# Substitutions in a minibinder against adenosylhomocysteine nucleosidase

The starting design was an 83-residue minibinder that laid two helices against adenosylhomocysteine nucleosidase from Bacillota. All structures and binding effects described here were computed, not measured.

Target sequence: MIGIIGAMQIEIDRILERVEAPVKRVESGIEYVSGKLLEQDAVVAKCGIGKVNAAACAQTMALLFKPELVLNTGVAGSLSSELGVGDIAVGTDVVQHDVDTTALGDPPGMVSTVNIVHFPLDPAAREAILSAAEALPGVRAIPARIASGDQFVAASARKAEIVRLFDAGACEMEAGAIAQICHLNGIRCAVLRAISDGGDEGAHLSYAEFLPLAAKNSAELVLRFLSRMSGS

Starting design: NEEKKRLEARLEALDVERKYLAKKALKYIEEIFDIWVNDENGDEENKKEVKRLVRKFNYYRAKYMIVFKKMGVVMEKLKALDQ

Computed backbone of the complex, before any changes:
Amino acid sequence: MIGIIGAMQIEIDRILERVEAPVKRVESGIEYVSGKLLEQDAVVAKCGIGKVNAAACAQTMALLFKPELVLNTGVAGSLSSELGVGDIAVGTDVVQHDVDTTALGDPPGMVSTVNIVHFPLDPAAREAILSAAEALPGVRAIPARIASGDQFVAASARKAEIVRLFDAGACEMEAGAIAQICHLNGIRCAVLRAISDGGDEGAHLSYAEFLPLAAKNSAELVLRFLSRMSGS
Amino acid sequence: NEEKKRLEARLEALDVERKYLAKKALKYIEEIFDIWVNDENGDEENKKEVKRLVRKFNYYRAKYMIVFKKMGVVMEKLKALDQ
């Protein structure tokens, strides 16, 4: 079974409409839609924005549906000149850029108790997603580190700091929580995020304008990845 | 002051240009999708048209990113004047 998590409805609508024989289950205010998706057993959920919402969703999905792979899909801000609006970052690993216990001697982003800065993502899933992206017209997909935090990154100084500390190519608000939960549960994790903004001054304007494009590209890549799993 | 007024006028002009470029880029990507979704057999005319539209999409997307970066510079200058 494959779990698919997006934060917002627009990020999962195109995926949800492809689920055959959908069965809905609500837990703690989150709806889980399970069924057959391009010949794969799948569960799709909208987690809500931010790390706490994403963690609650991922942990509930882990316990109730026991997926072998959890795929986080959606949109992100670009931290790299190689990623323009509509392009896709395919996660190599995830850091949480707003986790800071450096006053206690930890490196930036270290999640205490698990003692990890960089949560690795599944390399086989990443390579399959990158291969699937070659069929999308007008879209570039590249491997990149994803930086998560409970901030909509919208200032050049903060963007530059995240790049300096973590060498990340994209920023968003859920992937770090999902990857951490997958790590704790021994579940394979993959992240793909389409660029909606540049993470600097005025990022909210670009986000508002390009959210539909980025959400569409992210969802189309998820569907192509799933299609190739069944056909290869 | 006069510098602040000039920067605000420049920001407004960039904002108008940004909106136009975004609308154009979105128009072309929507056309690409409409052709691509309906092209079951990989028609050669459709492939040629998609390549043409991809070049247009990339043109407007690239100009959008340039204008967006210029807006960021102006916003930073305006912020510095208010400190």

The binder's first helix ran along target L205, F210 and L213, reaching the loop around target P137. Its second helix stretched from that loop past target V85 to target E201. Binder R18 and R61 formed salt bridges with target E209 and D87, respectively. Each mutant carried substitutions in the binder and was made from, and compared with, the best design so far.

## 1. F33W

Binder F33 rested against target K216 and E220. Tryptophan was predicted to stabilize the complex greatly and was kept. It retained both partners, and its larger ring probably covered their aliphatic stems more fully.

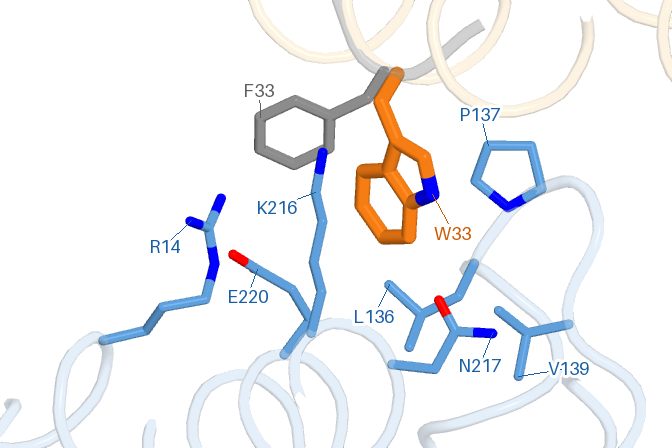
F33W near target K216 and E220, with the old side chain gray, the new one orange and target residues blue. These views use one predicted model apiece and draw its polar contacts as dashes; a bond that most other predictions lack is treated as absent in the text.

## 2. I29Y and W33M

Binder I29 touched target L213, while W33 met target K216 and E220. This mutant underperformed in silico. Y29 hydrogen-bonded to target N217 and the P137 backbone, and M33 added target P137 to its partners. Losing the broad ring may have outweighed these gains, although neither substitution was isolated.

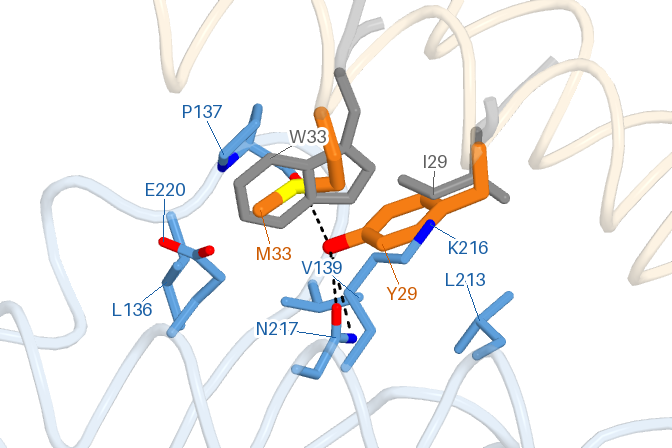
I29Y and W33M among target P137, L213, K216, N217 and E220.

## 3. I32L and F57K

Binder I32 contacted target P137, and F57 lay against target G138 and L213. The pair was predicted to destabilize the complex severely. No reliable placement emerged. A charge on a nonpolar patch was a plausible cause, but altered branching at position 32 could have contributed.

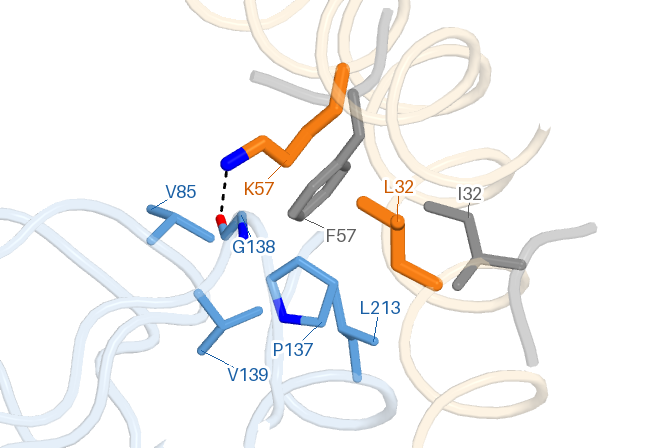
I32L and F57K beside target P137, G138 and L213.

## 4. G72Y

Binder G72 only grazed target E201. With tyrosine, the design fell far behind in silico. The ring met E201, while binder M65, F68 and M75 lost contact with target V85, A203 and G202, respectively. This version of the second helix may have accommodated the bulk poorly.

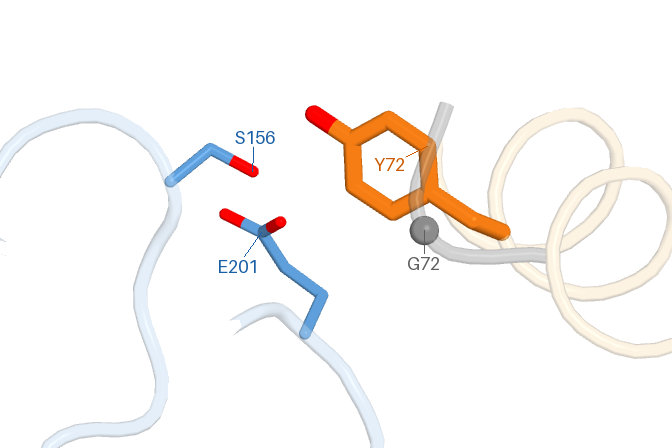
G72Y with target S156 and E201.

## 5. R61F

Binder R61 paired with target D87 and hydrogen-bonded to the target V85 backbone. A large destabilization was predicted for phenylalanine. The mutant could not be positioned with confidence, plausibly because a nonpolar ring could supply neither interaction.

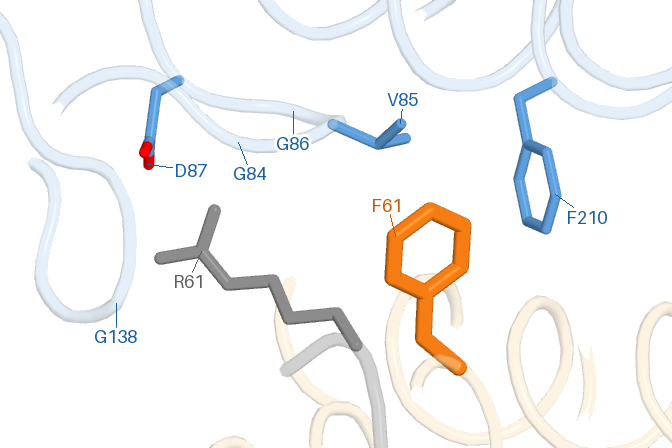
R61F near target V85 and D87.

## 6. A22K

Binder A22 sat against target F210. Lysine underperformed by a wide margin in silico. It formed a salt bridge with target E209 but left F210, and binder L26 lost target F210 and L213. The long side chain seemed to disrupt close hydrophobic packing.

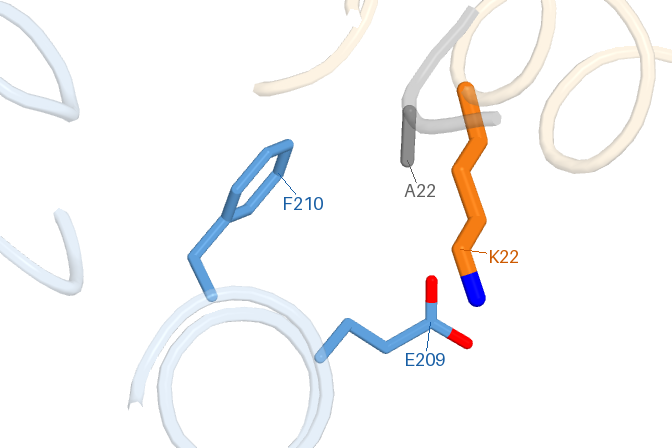
A22K beside target E209 and F210.

## 7. A22V

Valine next replaced the same alanine facing target F210. It too was predicted to destabilize the complex strongly. No dependable binding geometry was found, suggesting little room for even a small branched residue.

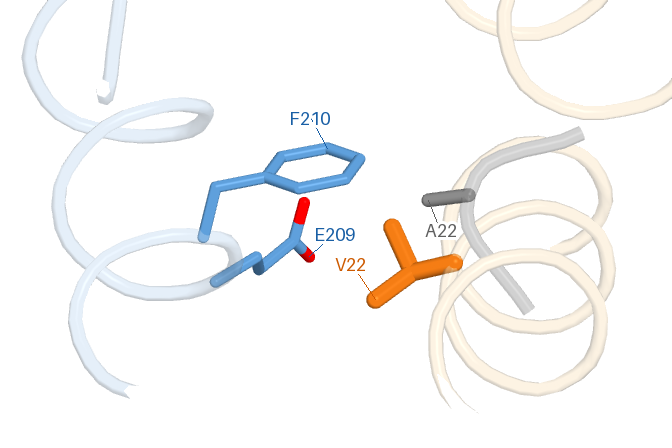
A22V beside target E209 and F210.

## 8. R18E and F57L

Binder R18 touched target L205 and paired with E209, while F57 covered target G138 and L213. The mutant greatly underperformed in silico. E18 had no lasting partner, L57 merely brushed G138, and the binder shifted, losing contacts along its first helix. Charge reversal, loss of the ring or both could have been responsible.

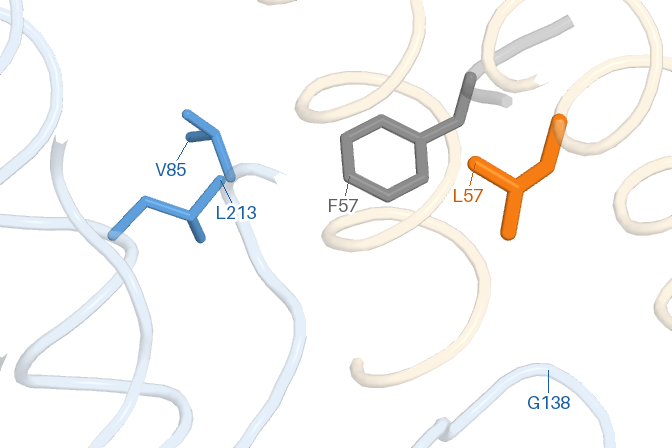
F57L with target V85, G138 and L213.

## 9. F57Y and E76L

Binder F57 contacted target G138 and L213, and E76 lay near the similarly charged target E201. This mutant outperformed the best design so far in silico, and both substitutions were carried forward. Y57 kept the same partners, L76 settled against E201, and binder I29 gained target G138. Relief of charge repulsion was a likely benefit, though this comparison could not separate the substitutions.

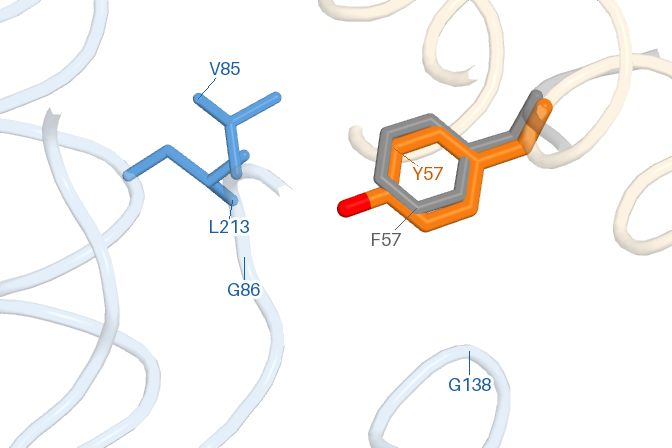
F57Y with target V85, G86, G138 and L213.

## 10. V37E

Binder V37 had no persistent target contact. Glutamate left predicted stability essentially unchanged and was not retained. It formed a salt bridge with target K216 but also approached target E220, so attraction and repulsion may have cancelled.

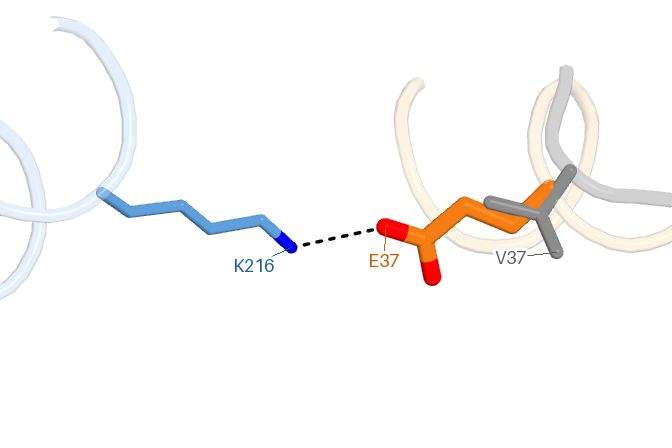
V37E beside target K216.

## 11. G72H

Binder G72 still made only glancing contact with target E201. Histidine was predicted to destabilize the complex. It touched target D200 and hydrogen-bonded to E201, but binder F68 lost target G198 and D200. The new contacts perhaps came at the expense of neighboring packing.

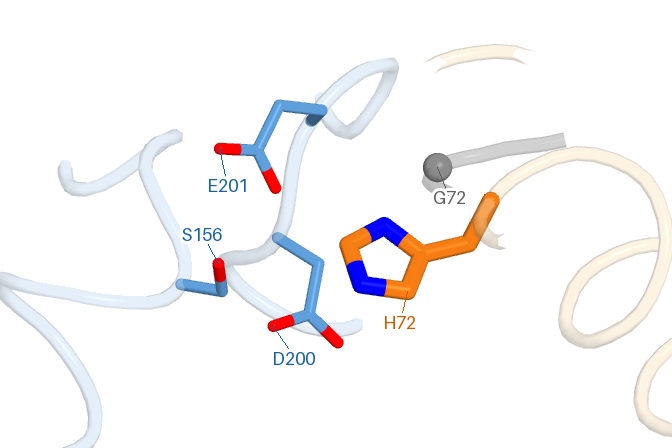
G72H among target S156, D200 and E201.

## 12. F68M

Binder F68 contacted target G198, D200, G202, A203 and S206. Methionine outperformed it in silico and was kept. M68 retained only G202, while binder Y64 gained a hydrogen bond to target S206 and binder R18 packed against target E209. Its own contacts did not explain the gain, but a flexible side chain may have let other residues seat better.

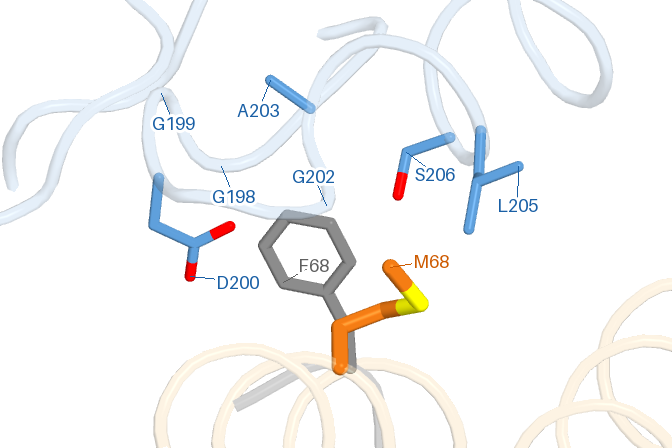
F68M near target G198, D200, G202, A203 and S206.

## 13. L26R and R61F

Binder L26 covered target F210 and L213, while R61 engaged target D87 and the V85 backbone. Together the substitutions were predicted to destabilize the complex sharply. R26 scarcely reached target E209 and F210, and F61 touched target G84 and V85 without polar bonds. Each site apparently lost suitable chemistry, though their shares of the loss were unresolved.

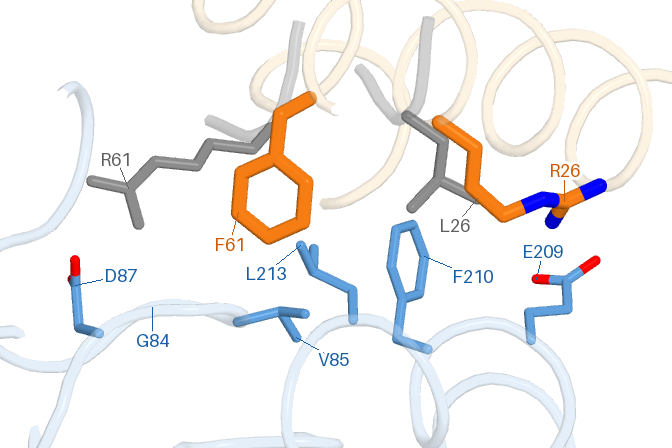
L26R and R61F with target V85, D87, F210 and L213.

## 14. A22V and L26V

Binder A22 and L26 shared target F210, with L26 also reaching target L213. The double mutant underperformed in silico. V22 touched target E209 and F210, whereas V26 made no consistent contact. Crowding at one position and insufficient reach at the other were both plausible.

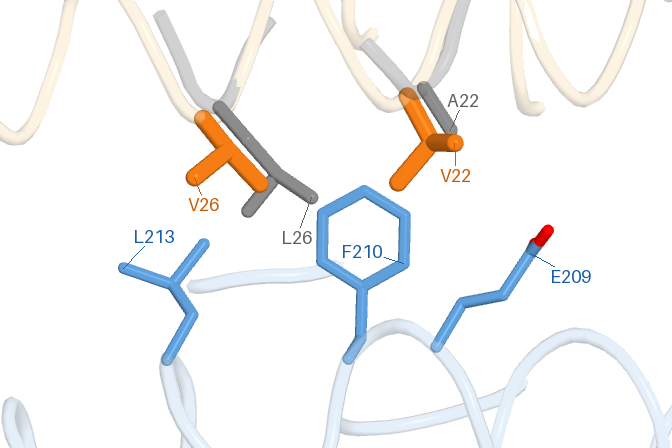
A22V and L26V facing target E209, F210 and L213.

## 15. Y57F

Binder Y57, lying against target G138 and L213, reverted to phenylalanine. The two performed about equally in silico, and tyrosine stayed. The partners were unchanged, implying that the hydroxyl mattered little and that E76L probably drove the gain in mutant 9.

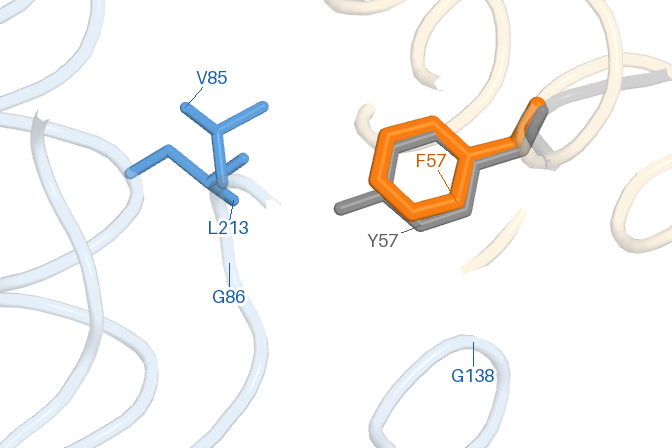
Y57F near target G138 and L213.

## 16. Y64G

Binder Y64 contacted target V85, S206 and F210 and hydrogen-bonded to target S206 and E209. Glycine brought a large predicted destabilization. It held no target residue, and although binder M68 reached S206 and F210, this apparently could not replace the ring and hydroxyl. Glycine may also have weakened the helix.

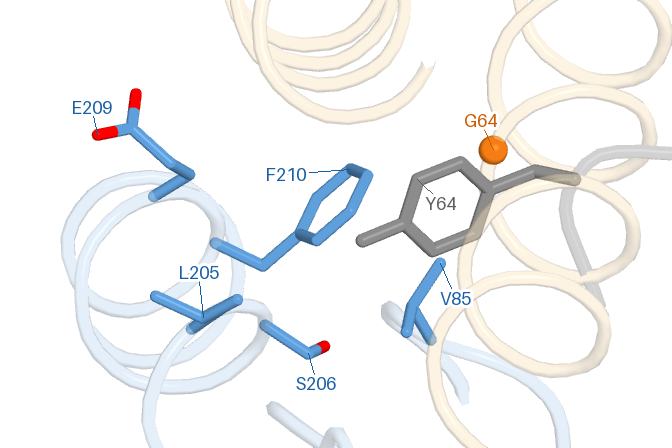
Y64G among target V85, S206, E209 and F210.

## 17. G72Y

Tyrosine again replaced binder G72, which skimmed target E201, now in a design carrying Y57, M68 and L76. Predicted stability hardly changed, and glycine remained. Y72 contacted target S156, D200 and E201, while binder M65 lost target V85. The contrast with mutant 4 suggested that tolerance of bulk depended on nearby binder residues, perhaps 68 and 76.

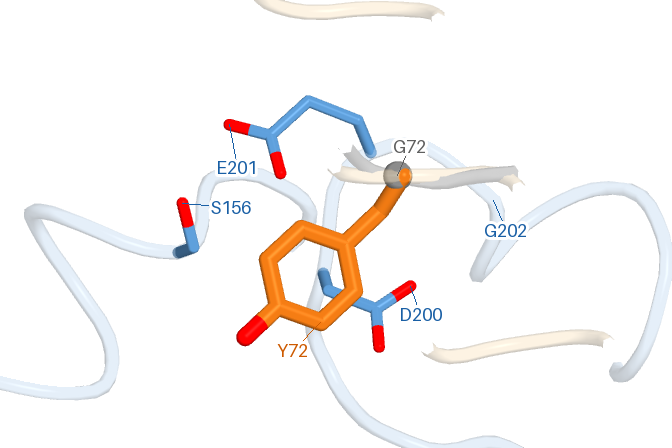
G72Y with target S156, D200, E201 and G202.

## 18. Y57W

Binder Y57 rested on target G138 and L213. Tryptophan roughly matched it in silico and was not adopted. W57 added contact with target V85 and a hydrogen bond to the G138 backbone. Any of the three aromatic side chains seemed to cover this patch adequately.

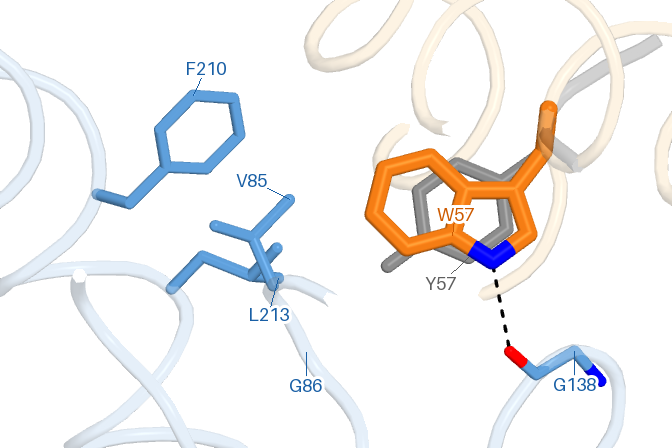
Y57W near target V85, G138 and L213.

## The final design and what the predictions favored

The best design overall was mutant 12, carrying F33W, F57Y, F68M and E76L. It far outperformed the starting design in silico, with a confidently modelled interface.

Final design: NEEKKRLEARLEALDVERKYLAKKALKYIEEIWDIWVNDENGDEENKKEVKRLVRKYNYYRAKYMIVMKKMGVVMLKLKALDQ

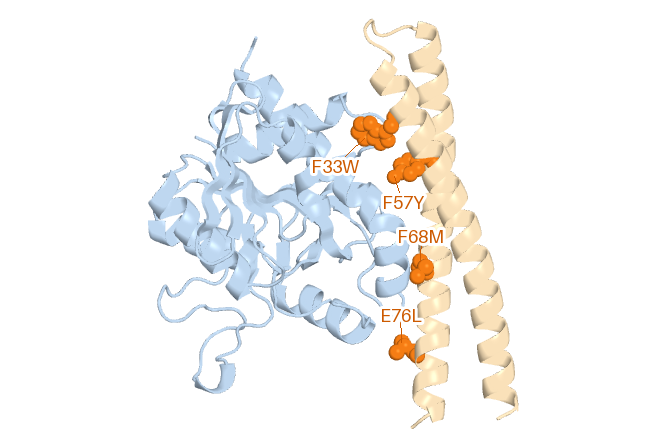
The final complex, with the target pale blue, the binder pale orange and side chains differing from the start as orange spheres.

On the binder's first helix, the predictions favored tryptophan at 33 against target K216 and E220, and a small alanine at 22 against target F210. They were also consistent with keeping arginine at 18 beside target E209 and aliphatic residues at 26, 29 and 32, although those positions changed only in pairs.

On the second helix, they favored arginine at 61 for target D87 and the V85 backbone, tyrosine at 64 for packing and hydrogen bonding, and an aromatic ring at 57. Methionine was preferred to phenylalanine at 68, and leucine probably to glutamate at 76, near the acidic target E201.

The predictions argued against enlarging binder position 22 or stripping the interactions from 61 and 64. Bulk at 72 was neutral at best, and added salt bridges or hydrogen bonds brought no predicted benefit when they displaced existing packing or introduced repulsion.